A tryptophan sits on a helix of the target, an archaeal GxxExxY protein, with small glycines nearby and leucines on either side. Its broad ring lies in the middle of the site faced by an 89-residue helical minibinder.

Target sequence: MAEHDLYPDIKVWLEKYLRDKYKGYQIETTFETHKRALDMVLRERNIRLEEAIDLSIKIDILGILKRKEAIRLVFIEVKDKPLTLKDLGQLWGYTQLINPLESFLLSSSGLGSLSHILNVLKREDLLRYGRKMERFMKVAKWDIKRKCIDYSTLVPKL

Starting binder sequence: QDDEPDDKEELFDELLLQLMEAMLELRRAAENGENSDKAAKRLRKRFEAIMEKMNEAFDDDEDGKNFVRFWAAMFKALLKALQRADRSQ

Backbone model:
Amino acid sequence: MAEHDLYPDIKVWLEKYLRDKYKGYQIETTFETHKRALDMVLRERNIRLEEAIDLSIKIDILGILKRKEAIRLVFIEVKDKPLTLKDLGQLWGYTQLINPLESFLLSSSGLGSLSHILNVLKREDLLRYGRKMERFMKVAKWDIKRKCIDYSTLVPKL
Amino acid sequence: QDDEPDDKEELFDELLLQLMEAMLELRRAAENGENSDKAAKRLRKRFEAIMEKMNEAFDDDEDGKNFVRFWAAMFKALLKALQRADRSQ
Repeated sequence: MAEHDLYPDIKVWLEKYLRDKYKGYQIETTFETHKRALDMVLRERNIRLEEAIDLSIKIDILGILKRKEAIRLVFIEVKDKPLTLKDLGQLWGYTQLINPLESFLLSSSGLGSLSHILNVLKREDLLRYGRKMERFMKVAKWDIKRKCIDYSTLVPKL
Repeated sequence: QDDEPDDKEELFDELLLQLMEAMLELRRAAENGENSDKAAKRLRKRFEAIMEKMNEAFDDDEDGKNFVRFWAAMFKALLKALQRADRSQ
């Protein structure tokens, strides 16, 4: 199963997840940002995000939450192979720069060698972001059959 | 013979971890309003050394080079934040 074949089900899961968690927000989810730069997709929606301008950021699945004048973003990167540190690094960079409300690294094949770094070498600190390092990126296996995150694999275990 | 694949993957991971650690240190300096000239000079040297090693080790790997370009842009953005914090002292 190719990586992009996972996107529709993950997008549906994300939309439900955000509606359940963030009451009172207008929510849109999309995977247009897989092929098109984040700032272009946002500008089409009359959203300006200066941090993304000129960087050609591409995100597999994007969540957009709106309430009055507030805009919040959610990032998901998707893999169909076991995860590596390189996979984390790409999303990590976008996450540190843009400071999204939530950031997920998901693989249908599980955490791979990244699990060793995060769990055995105890480097969950790499997942921290936010102005006061108060947020965590979330890394997990995507369960293709159940069409949700496999929470038993989730790092960190919050 | 590919005595470099595992060694190169391990080297890549090590350099990437060092790069992530340098970026976290730069973010903390910017958030804390620390003196930007000394911090930026130290972190720029460290960042450039890591990137040079990554470019040398992976000069025929276009994905590695794209990573380096992205991280350079991120480092520049955070350095500007440090310089703005310096003007607040």

That tryptophan is the target's Trp92, and the binder meets the surface around it with helices 1 and 3. Substitutions below are always in the binder, and the residues they touch belong to the target. All structures and changes in binding come from a computational model, and none is measured.

## Variant 1: L16K and L24E

On helix 1, Leu16 rests against the target's Leu85, and Leu24 against Trp92. The double change is predicted to hurt binding badly. The model cannot place this variant reliably, perhaps because burying charges against nonpolar side chains costs them their surrounding water.

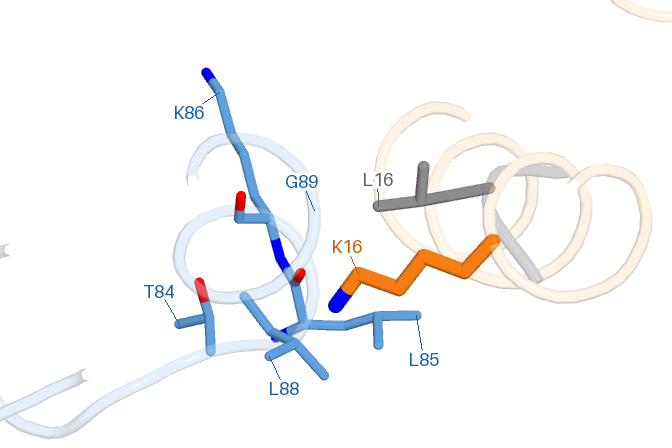
L16K is overlaid on the earlier pose near target Leu85 and Lys86, with the old side chain gray, the new one orange and target residues blue. These views use one predicted model apiece and draw its polar contacts as dashes; the text counts only contacts that most of the models share.

## Variant 2: L17R and M20L

Leu17 touches the target's Leu85 and Leu126, while Met20 reaches Leu88, Trp92 and Leu126. The pair is expected to impair binding severely. Again no dependable pose emerges. A charged arginine among leucines is the likelier culprit, though M20L may contribute.

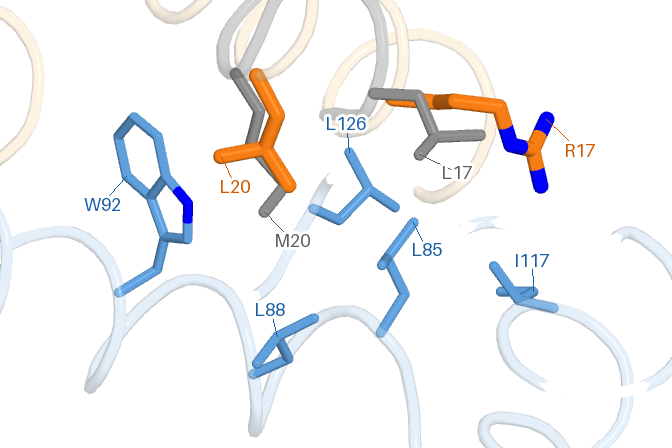
L17R and M20L are shown with target Leu85, Leu88, Trp92 and Leu126.

## Variant 3: M20I and A77G

Met20 lies among the target's Leu88, Trp92 and Leu126, and Ala77, on helix 3, meets Leu97. The modelled interaction loses strength against the running best. Ile20 keeps only Trp92, and Gly77 hardly reaches Leu97. Branched isoleucine may lack methionine's reach, while glycine removes a methyl group and tends to destabilize helices.

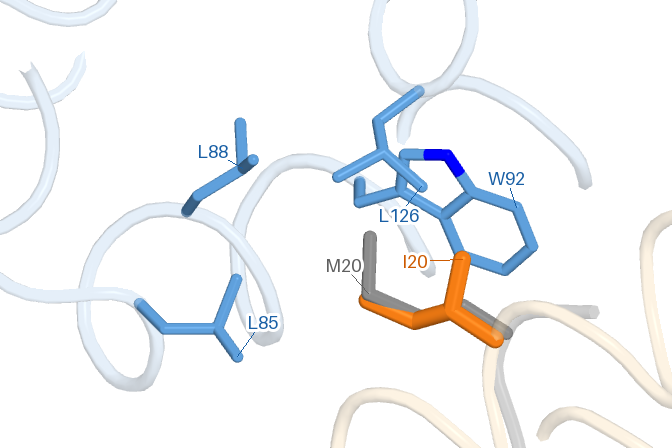
M20I is shown with target Leu88, Trp92 and Leu126.

## Variant 4: L24M and A77E

Leu24 leans on the target's Trp92, and Ala77 on Leu97. The change is predicted to be about neutral for binding, so it is not kept. Met24 preserves the nonpolar contact and adds Leu126, while Glu77 touches Leu55 and Leu97. Glutamate may fit by lending its carbon stem to the leucines while its charge stays in water.

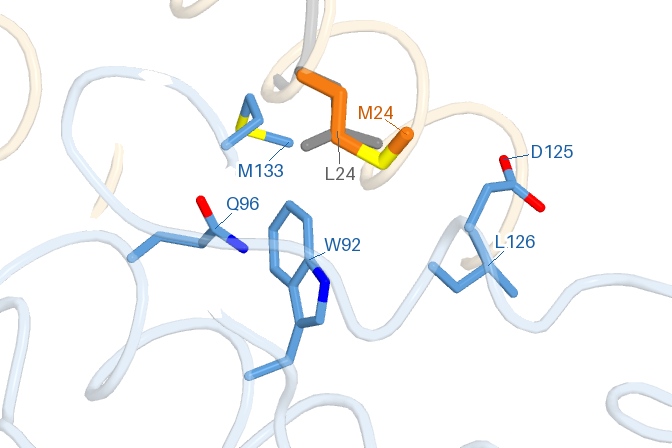
L24M is shown with target Trp92 and Leu126.

## Variant 5: D13E and L16I

Asp13 and Leu16 both contact the target's Leu85. Together the substitutions are expected to impair binding. Glu13 and Ile16 still touch Leu85, and Ile16 adds Lys86, but the binder's Arg27 loses its hydrogen bond to Gln96. Small differences in shape may shift helix 1, although neither substitution can be singled out.

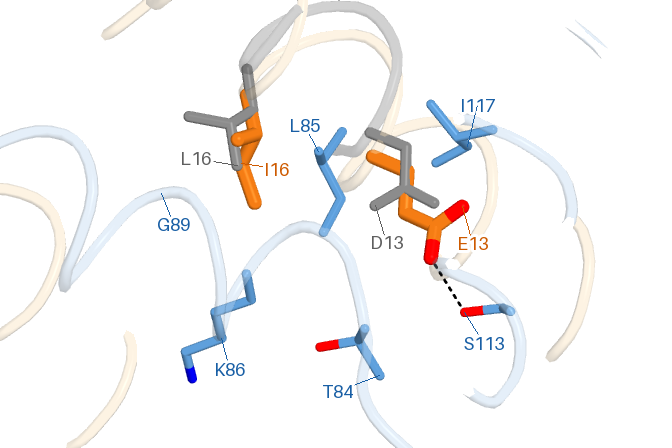
D13E and L16I are shown with target Leu85 and Lys86.

## Variant 6: F12L and R27V

Phe12 lies against the target's Lys86, and Arg27 hydrogen-bonds to Gln96 and the backbone of Gly130. The predicted interaction roughly keeps the strength of the running best, which stays in place. Neither Leu12 nor Val27 holds a lasting target contact, suggesting that the original contacts contribute little. Exposed hydrogen bonds often add little, because water competes for them.

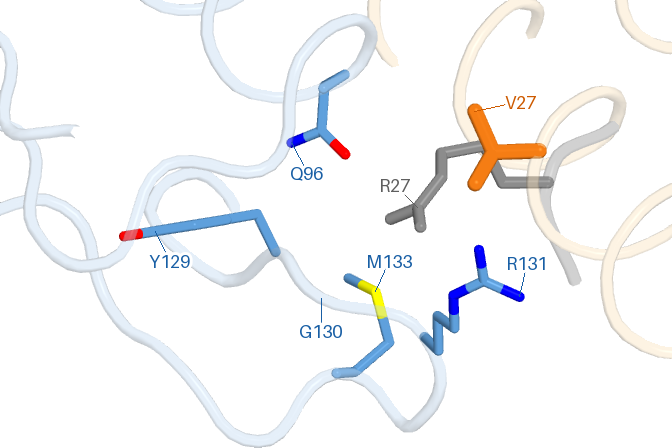
R27V is shown with target Gln96 and Gly130.

## Variant 7: L15Y and E31A

Leu15 has no persistent target contact, and Glu31 only grazes the target's loop at Gly130, Arg131 and Lys132. The change is predicted to help binding, and this variant becomes the running best. Ala31 settles against Lys132, while Tyr15 stays off the target. A small, helix-friendly alanine may fit better beside the loop, but an indirect effect of Tyr15 is also possible.

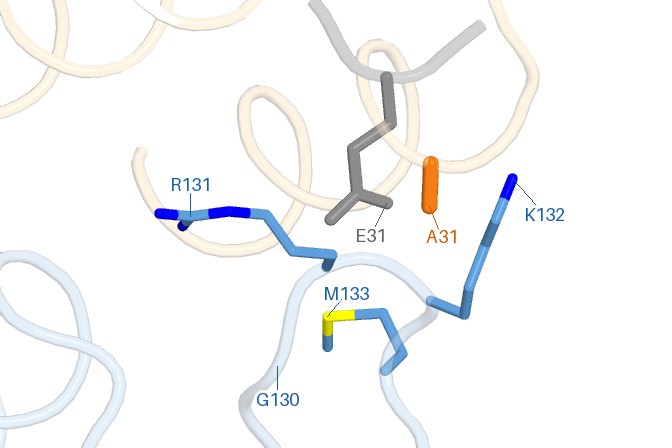
E31A is shown with target Gly130, Arg131 and Lys132.

## Variant 8: A31W and W71V

Ala31 touches the target's Lys132, and Trp71, on helix 3, covers Gly89 and Trp92. The pair impairs predicted binding. Trp31 still meets Lys132, but Val71 falls out of contact. Glycine leaves room on a helix surface for a broad ring, and valine seems too short to fill it.

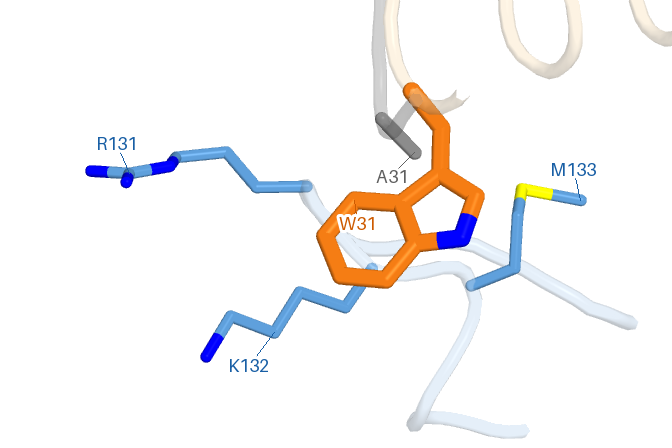
A31W is shown with target Arg131, Lys132 and Met133.

## Variant 9: L17H and M74I

Leu17 contacts the target's Leu85 and Leu126, while Met74 spans Gly93, Tyr94 and Leu97. The computed interaction loses much of its strength against the running best. His17 leaves the leucines and merely brushes Arg123, and Ile74 loses Leu97. A new hydrogen bond from the binder's Arg27 to the Gln96 backbone does not compensate. As with arginine, a polar side chain at position 17 seems poorly suited to these leucines.

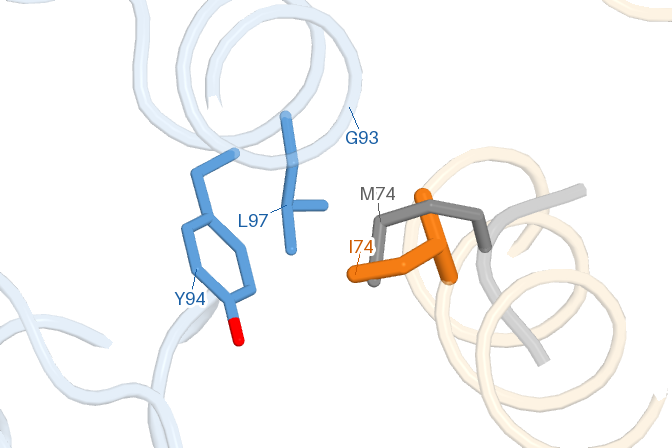
M74I is shown with target Gly93, Tyr94 and Leu97.

## Variant 10: E56K and A81M

Glu56, on helix 2, makes no regular target contact, and Ala81 just reaches the target's Glu51 and Leu97. The change is essentially neutral for predicted binding and is set aside. Lys56 remains off the target, while Met81 packs against Glu51 and Leu97. Extra contact at this edge apparently earns little.

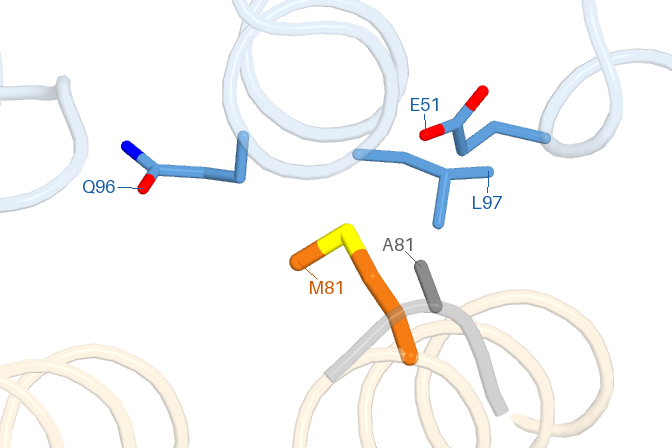
A81M is shown with target Glu51 and Leu97.

## Variant 11: F67L and M74I

Phe67 rests on the target's Lys86, and Met74 on Gly93, Tyr94 and Leu97. The pair is expected to make little difference to binding, and the running best stands. Leu67 retains Lys86, while Ile74 touches only Gly93. Since M74I is tolerated here, L17H likely explains most of the loss in variant 9.

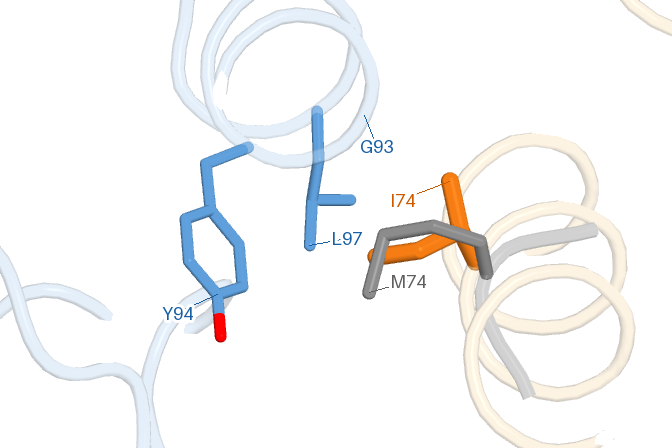
M74I is shown with target Gly93, Tyr94 and Leu97.

## Variant 12: M23E and A77V

Met23 adjoins the target's Trp92, and Ala77 touches Leu55 and Leu97 in the running best. The predicted interaction loses strength. Glu23 and Val77 keep the same partners, and the binder's Arg27 and Leu78 gain contact with Gln96, so contacts alone do not explain this. A charge beside the tryptophan ring may be costly, as may valine's poor fit to a helix.

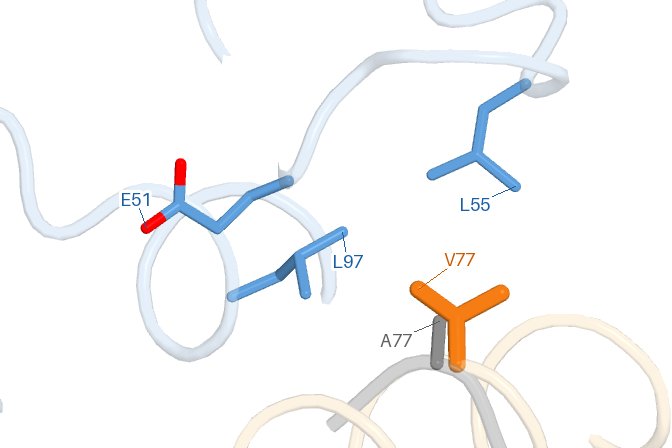
A77V is shown with target Leu55 and Leu97.

## Variant 13: R28E and W71Y

Arg28 lies against the target's Met133, and Trp71 against Gly89 and Trp92. The change is computed to help binding, and both substitutions are carried forward. Glu28 forms a salt bridge with Arg128, plausibly suiting this positively charged loop. Tyr71 preserves the aromatic packing and adds a hydrogen bond to the Gly89 backbone. Either could account for the gain.

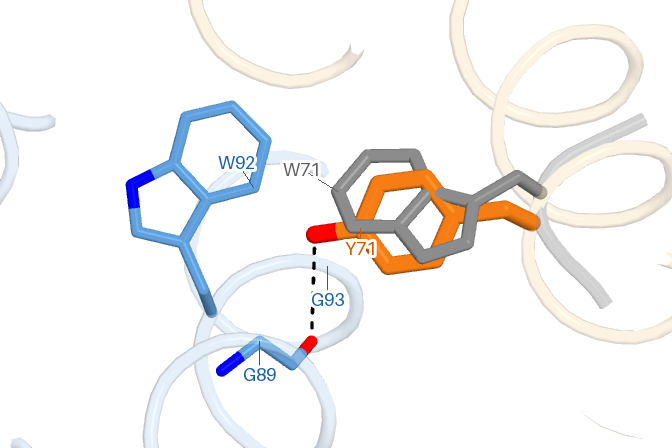
W71Y is shown with target Gly89, Trp92 and Gly93.

## Variant 14: D13N and R27L

Asp13 touches the target's Leu85, and Arg27 now hydrogen-bonds to Asn99 and the Gly130 backbone. The pair is predicted to improve binding, giving a new running best. Asn13 keeps Leu85 without carrying a charge, and Leu27 packs on Gln96. The binder's Asp3 also gains contact with Gly112 and a backbone hydrogen bond with Ser113. Removing charges may ease close packing, though the two effects cannot be separated.

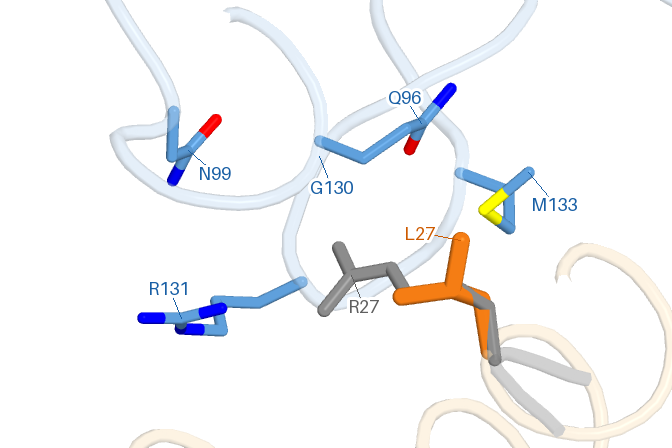
R27L is shown with target Gln96, Asn99 and Gly130.

## Variant 15: E9D and L27F

Glu9 hydrogen-bonds to the target's Ser113, and Leu27 sits on Gln96. The modelled interaction is far weaker than that of the running best. Asp9 loses Ser113, Phe27 moves to Met133, and the binder's Asp3 lets go of Gly112 and Ser113, although its Arg84 gains a salt bridge with Glu50. Aspartate may be too short, or phenylalanine too bulky, to preserve the fit.

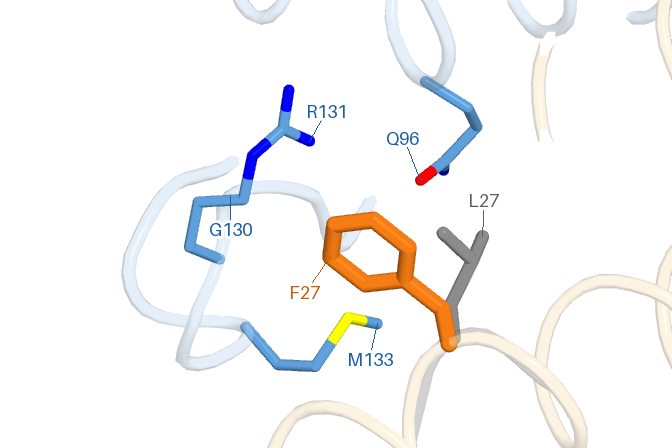
L27F is shown with target Gln96 and Met133.

## Variant 16: N13S and Y71L

Asn13 contacts the target's Leu85, while Tyr71 packs on Gly89 and Trp92 and hydrogen-bonds to the Gly89 backbone. The change is predicted to hurt binding. Ser13 scarcely reaches Leu85, and Leu71 loses steady contact. The binder's Met20 gains Leu85, but its Asp3 and Glu9 release the Ser113 loop region. Together with variant 8, this suggests that position 71 needs a ring.

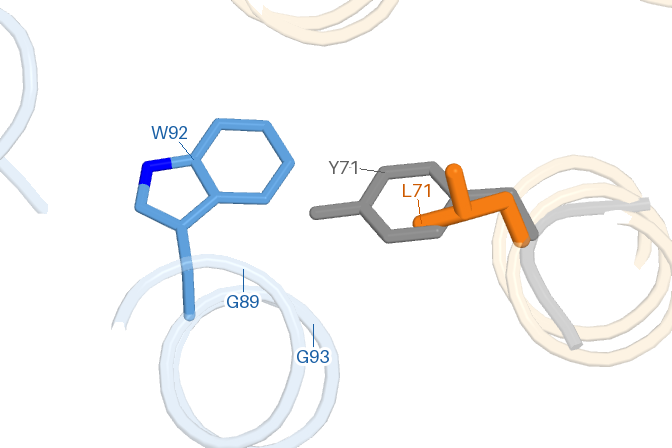
Y71L is shown with target Gly89, Trp92 and Gly93.

## The overall best design

Variant 14 is the best design, carrying D13N, L15Y, R27L, R28E, E31A and W71Y. It is predicted to bind far better than the start, with a confidently modelled interface. The salt bridge from the binder's Glu28 does not appear among its final contacts.

Final binder sequence: QDDEPDDKEELFNEYLLQLMEAMLELLEAAANGENSDKAAKRLRKRFEAIMEKMNEAFDDDEDGKNFVRFYAAMFKALLKALQRADRSQ

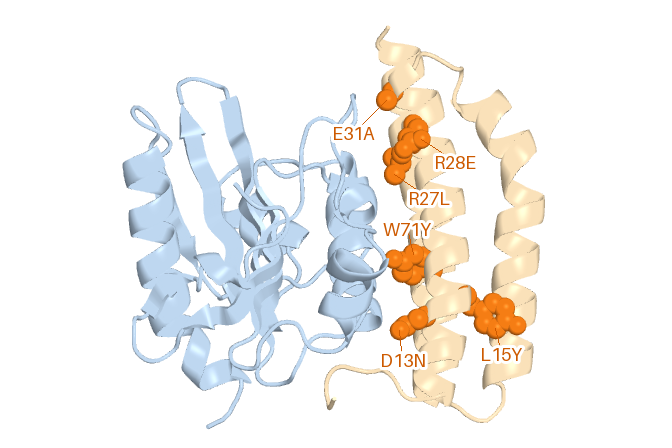
The final complex shows the target in pale blue, the binder in pale orange and the side chains that differ from the start as orange spheres.

## What this target wants

The predictions favor a nonpolar stripe on binder helix 1, with Leu16, Leu17, Met20, Met23 and Leu24 covering the target's Leu85, Trp92 and Leu126. On helix 3, they favor an aromatic ring at position 71 over the target's Gly89 and Trp92, with tyrosine also offering a hydrogen bond. Around this core, the best design uses binder Asn13, Leu27 and Ala31, while its Asp3 and Glu9 hold the target's Ser113. Binder positions 12, 67, 74 and 81 appear more forgiving.

Because the substitutions come in pairs, individual preferences remain inferences. Even so, the predictions argue against charged or polar side chains in the stripe, especially at position 17, and against valine or leucine at 71. They also advise caution with isoleucine at 16 or 20, a shorter side chain at 9, and a bulky ring at 27.